The binder covers a loop-rich surface on a bacterial histidine phosphatase family protein, where a cluster of arginines and a histidine is accompanied by polar loops and a few nonpolar side chains.

Target sequence: MLLAVLGSMGTLAQAQVSDAAPKFVERMADRALLERVRQGGYVLYLRHGTTDNSRADQVPLGDFKDCSRQRVLNEEGRQLAVQVGQFIRQARIPVSQVLHSPLCRARDTAQLAFAQQPGGLQQVDGLLYTANLTQAEKQPVLKVTRQWLSEPVSRGSNRVIVAHAPNMADLIGYFVRPEGTVVIVQPQGQGQFAYVASIPPKLWPSLLAP

Starting sequence of the 71-residue minibinder: MIEKIEKFLKENGLEAKVPKSSYESLVKIFKNDPKALKNSDDIELLLDIKVRIGDEKKVKEFLEIIEEVVK

Here is the predicted structure of the unmutated complex.
């Protein structure tokens, strides 16, 4: 059994790789992975739902509670959030913890997808959208994002993180697309984690089919 | 290569609307995923920049410069 070798080849190997580095290669989840996720131990990193393209985030953002100064979900994005939450429940994936970015689009996605989550939802300011931040401002945000991707998960369950595409791109070169995609990550502790696979919204019906 | 973006923004009075942190992040996104240049409907940073610039002609010119920079 070579399970340890596969897990150890995650995101750490390419510290000095130059501009010629290979692009990130996505893998689509299959039913075997879904069965392992049902048994727990993973992080599900969910990119928020579709947004209203006529609005821009204020830069810099002030009060995270003021949604009038942010790019927010549109109606399709709200419906997508509900749908992704339904798919996760239909898959019988256990979830013990739901964390979300402080931005309205991520908070609203989490609230819509996990409305009935026992213990509620937890806002984590360090899951903030990184694309408008300077390199210095990104570092504490990425540190917190990495910590929550790496922190071990309770046996028999999974952690959900509802956040943004640029955070994952800054960490491992993966700009998560489209909105509503669930990225499956295996935490390894101490800031380490491995990318496993992705579930874009349209893949769920095939994964759930008899 | 960043100098071309800075010059364009300066010449058009857009420096406040498209700060350095934003266009540096945009270049990094597109260098890491060149296919995103051709299908950017969900690249929120770019959509925000388009809204902030507003003028369609200037948006087109900005995108041409970004394409040149990320080659």
């Amino acid at each position: 059994m070579l399970l340890a070798v596969l897990g150890s080849m995650g995101t750490l190997a390419q510290a000095q790789v130059s501009d010629a580095a290979p692009k990130f290669v996505e893998r689509m989840a299959d039913r075997a992975l879904l069965e392992r996720v049902r048994q727990g131990g993973y992080v599900l990193y969910l990119r928020h739902g579709t947004t209203d393209n006529s609005r821009a985030d204020q830069v810099p953002l002030g009060d995270f509670k003021d949604c009038s100064r942010q790019r927010v979900l549109n109606e399709e994005g709200r419906q997508l959030a509900v749908q992704v939450g339904q798919f996760i429940r239909q898959a019988r994936i256990p979830v013990s913890q739901v964390l979300h970015s402080p931005l309205c689009r991520a908070r609203d996605t989490a609230q819509l997808a996990f409305a009935q989550q026992p213990g509620g939802l937890q806002q984590v300011d360090g899951l903030l959208y990184t694309a408008n931040l300077t390199q210095a401002e990104k570092q504490p945000v990425l540190k917190v994002t990495r910590q929550w991707l790496s922190e071990p998960v309770s046996r028999g369950s999974n952690r959900v993180i509802v956040a943004h595409a640029p955070n994952m791109a800054d960490l491992i070169g993966y700009f998560v697309r489209p909105e509503g995609t669930v990225v499956i990550v295996q935490p390894q502790g101490q800031g380490q984690f491995a990318y496993v696979a992705s579930i874009p919204p349209k893949l769920w019906p095939s994964l759930l089919a008899p | 290569m960043i100098e071309k973006i800075e010059k364009f923004l300066k010449e058009n009075g857009l420096e406040a609307k498209v700060p350095k942190s934003s266009y540096e992040s945009l270049v990094k996104i597109f260098k890491n995923d060149p296919k995103a240049l051709k299908n950017s409907d969900d690249i929120e940073l770019l959509l925000d920049i388009k809204v902030r610039i507003g003028d369609e002609k200037k948006v087109k010119e900005f995108l041409e410069i970004i394409e040149e920079v990320v080659k």

All structures and binding effects here are computed estimates, untested by experiment. Each mutant is built on and compared with the working design, the best sequence up to that point.

## Mutant 1: S21D

S21D sharply worsens predicted binding versus the starting design. Ser21, in binder helix 2, hydrogen-bonds to the backbone of target Asn132 and rests against Thr134. With aspartate, the binder has no reliable placement on the target, perhaps because a negative charge sits poorly against this loop. Serine stays.

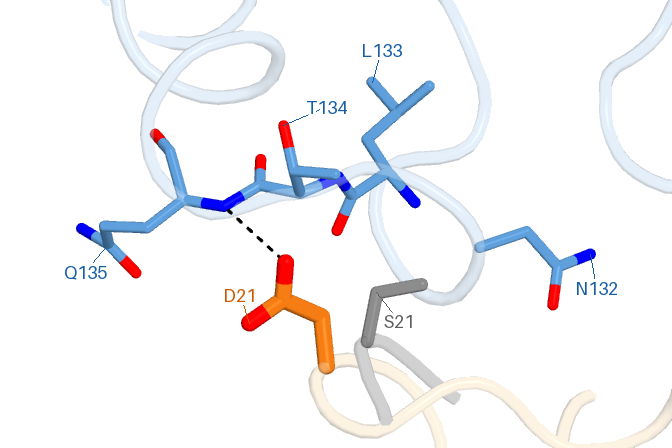
S21D beside target Asn132, Leu133 and Thr134, with the old side chain gray, the new one orange and target residues blue. In every panel, a dashed line is a polar contact in that particular model; the text follows the consensus of the predictions, so the two can differ.

## Mutant 2: N32T and D42N

Predicted binding, given N32T and D42N, drops steeply. Asn32 in binder helix 2 only grazes target Lys23 and Gly173, whereas Asp42, in a binder loop, forms salt bridges with target Arg47 and Arg177. No dependable complex emerges for the mutant. Neutralizing Asp42 is the likelier cause, though the swaps are not separated. Neither is kept.

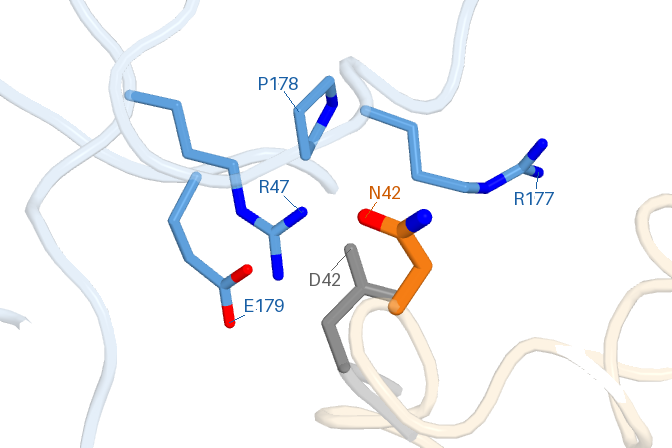
D42N among target Arg47, Arg177 and Glu179.

## Mutant 3: V51L

With V51L in place, the binder is predicted to outperform the working design by a wide margin. Val51 in binder helix 4 lies against target Ser54 and Ala56, while leucine meets Asn53, Arg55 and Ala56. Its longer reach probably lets it fit this loop more closely. V51L joins the working design.

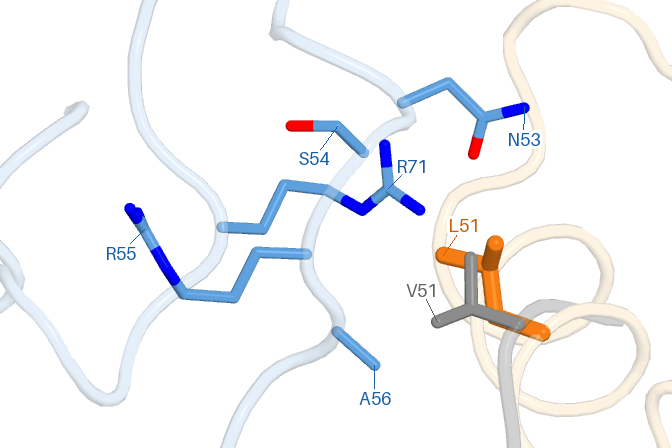
V51L beside target Asn53, Ser54, Arg55 and Ala56.

## Mutant 4: E44Q

E44Q makes computed binding deteriorate badly versus the working design. Glu44 in binder helix 4 forms salt bridges with target Arg47 and Arg105, hydrogen-bonds to His48 and leans on Arg71. Glutamine has nearly the same shape but yields no trustworthy bound structure, suggesting that this basic site needs the negative charge. Glutamate stays.

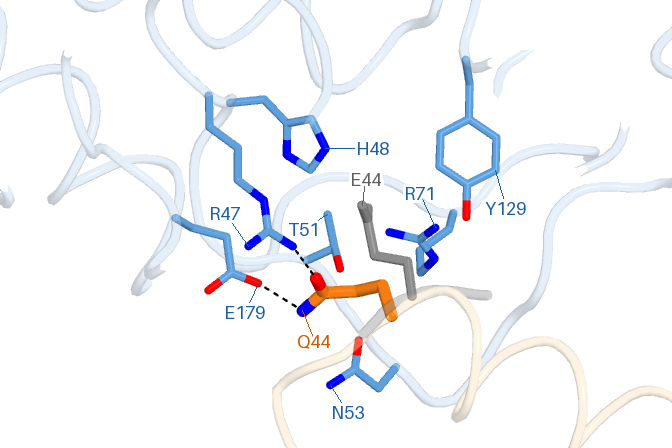
E44Q with target Arg47, His48 and Arg71.

## Mutant 5: S21M

Expected binding, given S21M, stays about level. Binder Ser21 hydrogen-bonds to the backbone of target Asn132 and touches Leu133 and Thr134. Methionine gives up the bond but lies against all of these residues, and binder Pro34 gains contact with target Lys23. The added packing may offset the loss. With no clear gain, the swap is not carried forward.

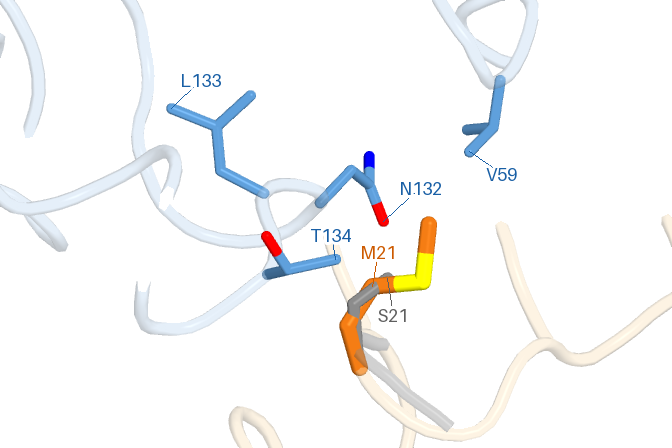
S21M near target Val59, Asn132, Leu133 and Thr134.

## Mutant 6: S21L

With S21L in place, the binder is predicted to fall far short of the working design. Leucine keeps serine's contact with target Leu133 and Thr134 but loses the hydrogen bond to Asn132. Methionine loses it too, so that alone cannot explain the result. Branched leucine may be less able to compensate, since it does not pack against Asn132. Serine is retained.

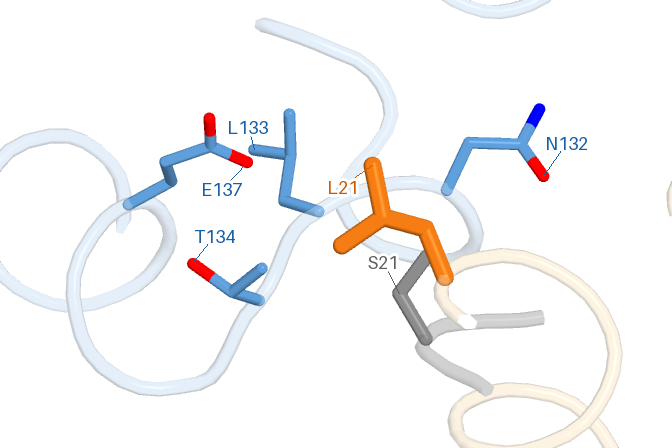
S21L near target Asn132, Leu133, Thr134 and Glu137.

## Mutant 7: K28R

K28R greatly weakens modelled binding relative to the working design. Lys28 in binder helix 2 forms a salt bridge with target Asp170. Arginine preserves the charge, yet the binder's position becomes uncertain. Its bulkier tip may fit poorly, but the contacts do not establish a cause. Lysine stays.

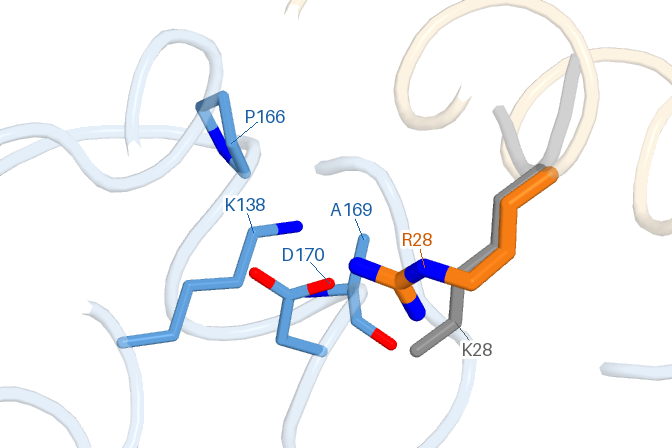
K28R laid onto the earlier design's pose, near target Lys138, Pro166 and Asp170.

## Mutant 8: I29V and L45I

Predicted binding, given I29V and L45I, rises. Position 29 in binder helix 2 touches target Phe175 before and after. In binder helix 4, Leu45 contacts target Ala131 and makes a backbone hydrogen bond to Tyr129; isoleucine lacks that bond but reaches Pro166 and Phe175 as well as Ala131.

Elsewhere, binder Ser22 gains a backbone-to-backbone hydrogen bond with target Ala131, and binder Arg52 settles against target Ala56. Binder Ser25 loses its bond to the Ala131 backbone, and binder Ser21 leaves target Thr134. Fuller nonpolar packing plausibly explains the gain, but neither swap can be credited alone. Both enter the working design.

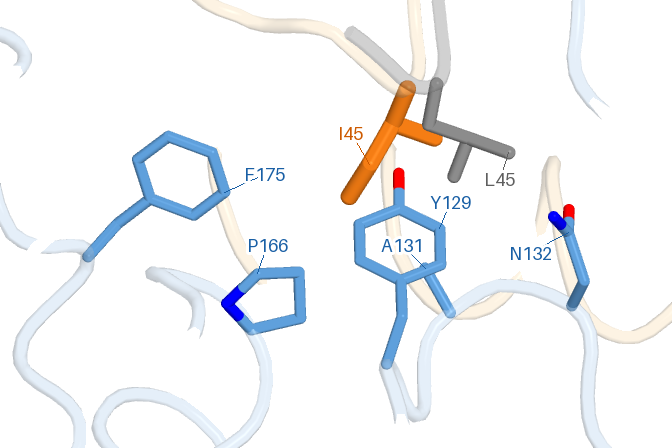
L45I among target Tyr129, Ala131, Pro166 and Phe175.

## Mutant 9: A36T and N39R

With A36T and N39R in place, the binder is expected to underperform the working design severely. Position 36 in binder helix 3 only brushes target Arg177 with either residue, and binder loop position 39 keeps its backbone hydrogen bond to that arginine. Hydrogen bonds disappear elsewhere, between binder Ser25 and target Lys138 and between binder Asp48 and the target Asp57 backbone. The harm may therefore be indirect, and it cannot be assigned to one swap. Both are discarded.

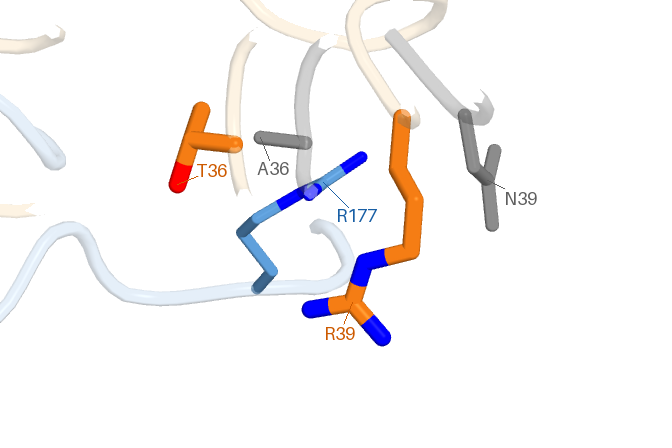
N39R and A36T beside target Arg177.

## Mutant 10: L51K and R52E

L51K and R52E together make predicted binding much worse than the working design's. In binder helix 4, Leu51 rests on target Arg55 and Ala56, while Arg52 touches Ala56 and hydrogen-bonds to the Asp57 backbone. The mutant cannot be placed with confidence. Lysine near target Arg55 and glutamate near target Asp57 could each cause repulsion. Neither is kept.

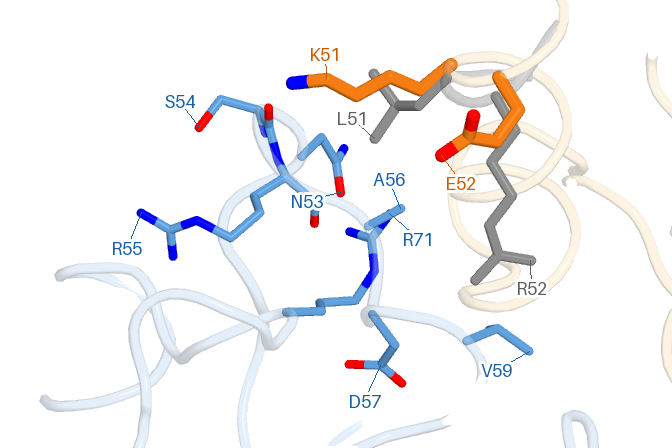
L51K and R52E laid onto the earlier design's pose, near target Arg55, Ala56 and Asp57.

## Mutant 11: L51S

Computed binding, given L51S, falls a long way. Serine loses leucine's packing against target Arg55 and Ala56, and the binder shifts, leaving position 51 in faint contact with target Ala131. Binder Glu44 gains a salt bridge with target Arg71, but binder Ser21, Ser22 and Ser25 lose contacts with target Leu133, Ala131 and Lys138, respectively. Leucine appears to help seat the whole binder, and it stays.

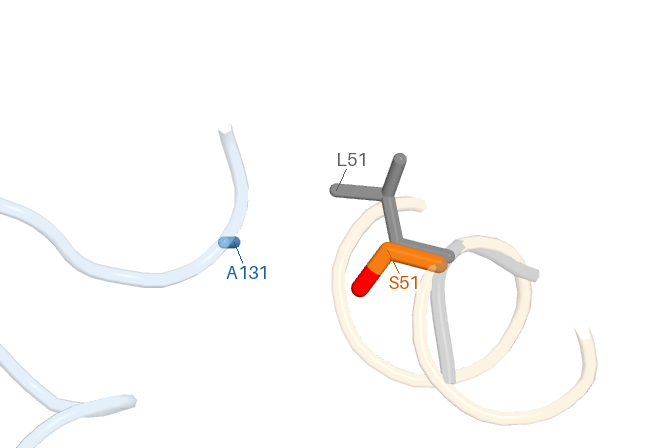
L51S near target Ala131, with the old binder laid onto the new pose.

## Mutant 12: D42Y

With D42Y in place, the binder is predicted to trail the working design badly. Tyrosine cannot reproduce the salt bridges from binder Asp42 to target Arg47 and Arg177, and no convincing complex results. Lost charge would also fit the mutant containing D42N, though the large ring may add crowding. Aspartate is retained.

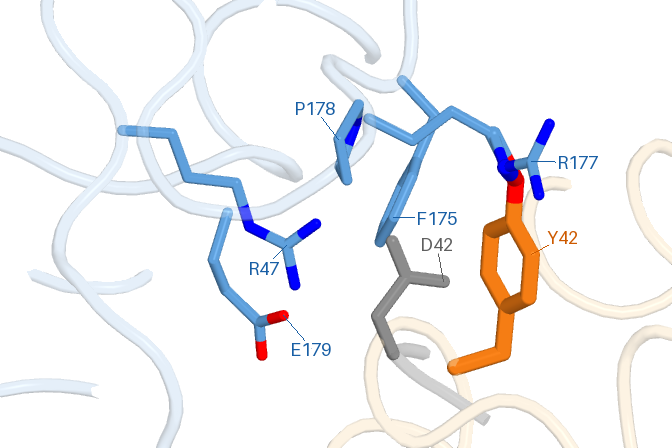
D42Y among target Arg47, Phe175, Arg177 and Glu179.

## Mutant 13: L51M

L51M causes a large decline in modelled binding versus the working design. Methionine touches target Ser54 and Ala56 where leucine touches Arg55 and Ala56, and binder Asp48 loses its hydrogen bond to the target Asp57 backbone. Methionine's contacts resemble those of the original valine, suggesting that leucine's shape matters beyond its nonpolar character. The swap is dropped.

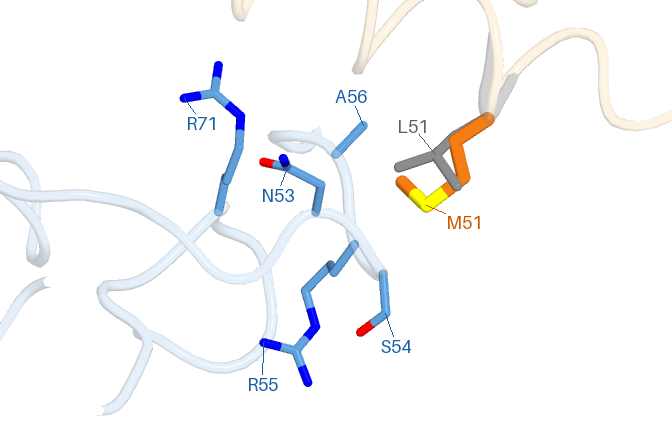
L51M beside target Ser54, Arg55 and Ala56.

## Mutant 14: R52G

Predicted binding, given R52G, drops heavily. Glycine removes the side chain of binder Arg52, a residue that contacts target Ala56 and hydrogen-bonds to the Asp57 backbone, and the bound arrangement becomes unreliable. Glycine's flexibility may also loosen binder helix 4. Arginine stays.

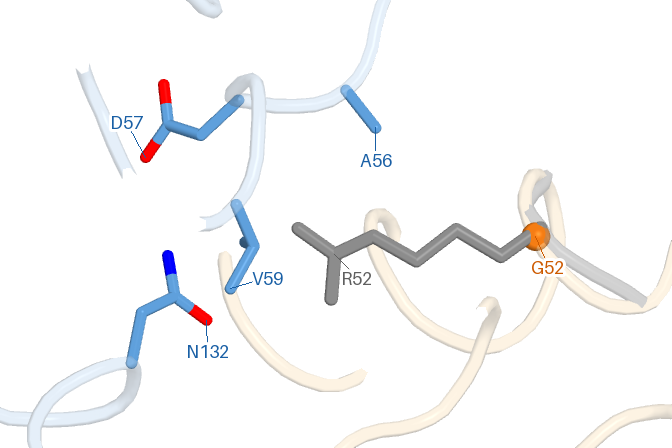
R52G laid onto the earlier design's pose, near target Ala56, Asp57 and Val59.

## Mutant 15: P19G

With P19G in place, the binder is expected to do far worse than the working design. Pro19, in a binder loop, sits against target Val59. With glycine there is no well-defined complex. The proline ring offers both nonpolar surface and backbone stiffness, and losing either could matter. Proline is kept.

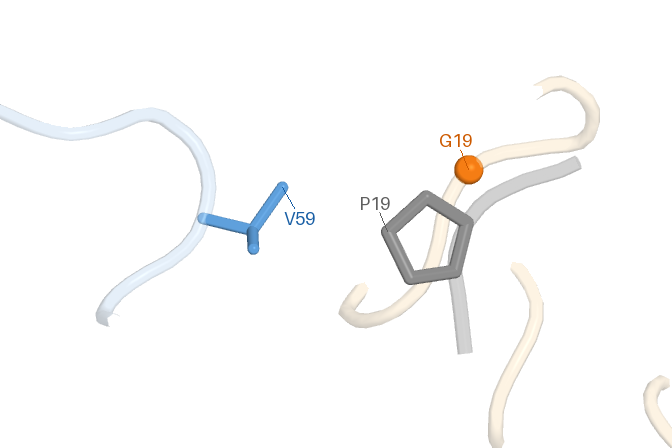
P19G laid onto the earlier design's pose, beside target Val59.

## Mutant 16: D42E and L47I

D42E and L47I together strongly erode predicted binding versus the working design. Binder Asp42 bridges target Arg47 and Arg177, while Leu47 in binder helix 4 only skims target Asn53 and Arg71. The mutant has no credible placement. Glutamate keeps the charge but may be too long for the site, or isoleucine's branching near the backbone may disturb the helix. Neither swap is carried forward.

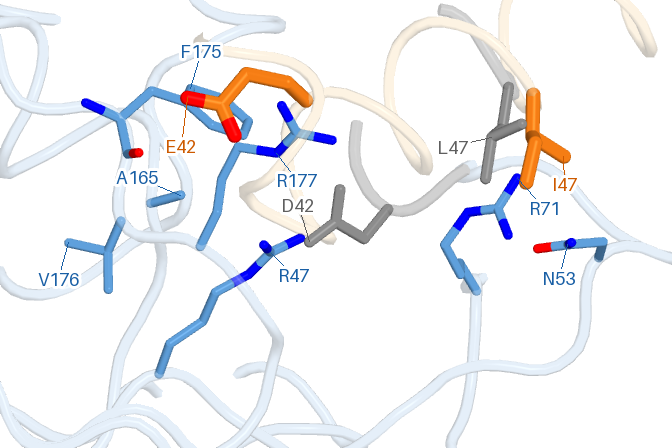
D42E and L47I laid onto the earlier design's pose, near target Arg47, Asn53, Arg71 and Arg177.

## Mutant 17: D48N

Modelled binding, given D48N, falls sharply. Asp48 in binder helix 4 forms a salt bridge with target Arg71, touches Ala56 and hydrogen-bonds to the Asp57 backbone. Asparagine should ease repulsion from target Asp57, yet it leaves the binder's position in doubt. The attraction to Arg71 probably outweighs that repulsion. Aspartate stays.

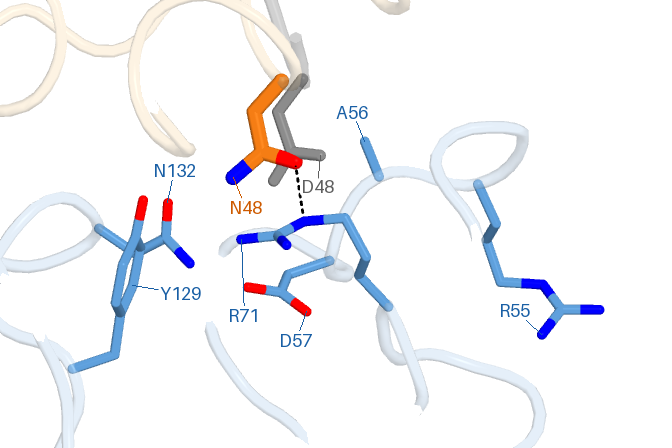
D48N among target Ala56, Asp57 and Arg71.

## The resulting design

The best design overall carries V51L, I29V and L45I. Its predicted binding is far better than that of the start, and its interface is modelled with confidence.

Final sequence: MIEKIEKFLKENGLEAKVPKSSYESLVKVFKNDPKALKNSDDIEILLDIKLRIGDEKKVKEFLEIIEEVVK

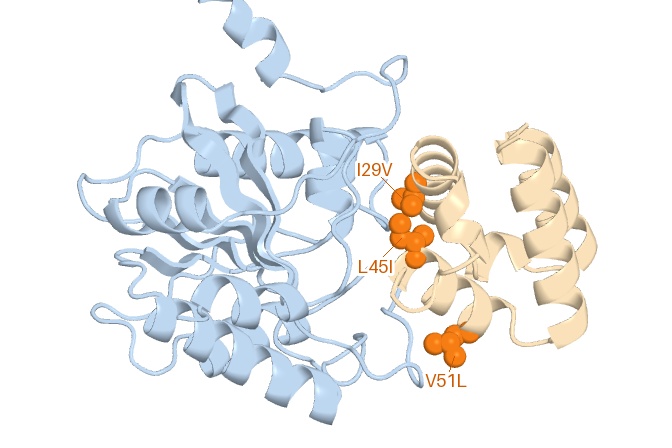
The whole final complex, with the target pale blue, the binder pale orange and side chains that differ from the start as orange spheres.

## What this target wants

The predictions favor acidic binder residues facing the target's arginines: Asp42 toward Arg47 and Arg177, Glu44 toward Arg47 and Arg105, and Asp48 toward Arg71. Even similarly shaped amides fare badly at 44 and 48. Every mutant replacing Asp42 also suffers, although only tyrosine is tried alone.

Around these charges, the predictions favor closely fitted nonpolar side chains. Leucine at binder position 51 suits target Arg55 and Ala56 better than valine, methionine or serine. Binder Val29 and Ile45 are favored as a pair against target Phe175, with Ile45 also reaching Ala131 and Pro166. Binder Pro19 and Arg52 are best kept for the target loop spanning Ala56 to Val59, while the serines of binder helix 2 supply hydrogen bonds around target Asn132. Binder position 21 accepts serine or methionine, but not aspartate or leucine.

On these predictions, avoid neutralizing the interface acids, putting glycine at binder positions 19 or 52, or introducing the pairs A36T with N39R and L51K with R52E. Similar chemistry does not make a swap safe either, since K28R and L51M both carry large predicted costs.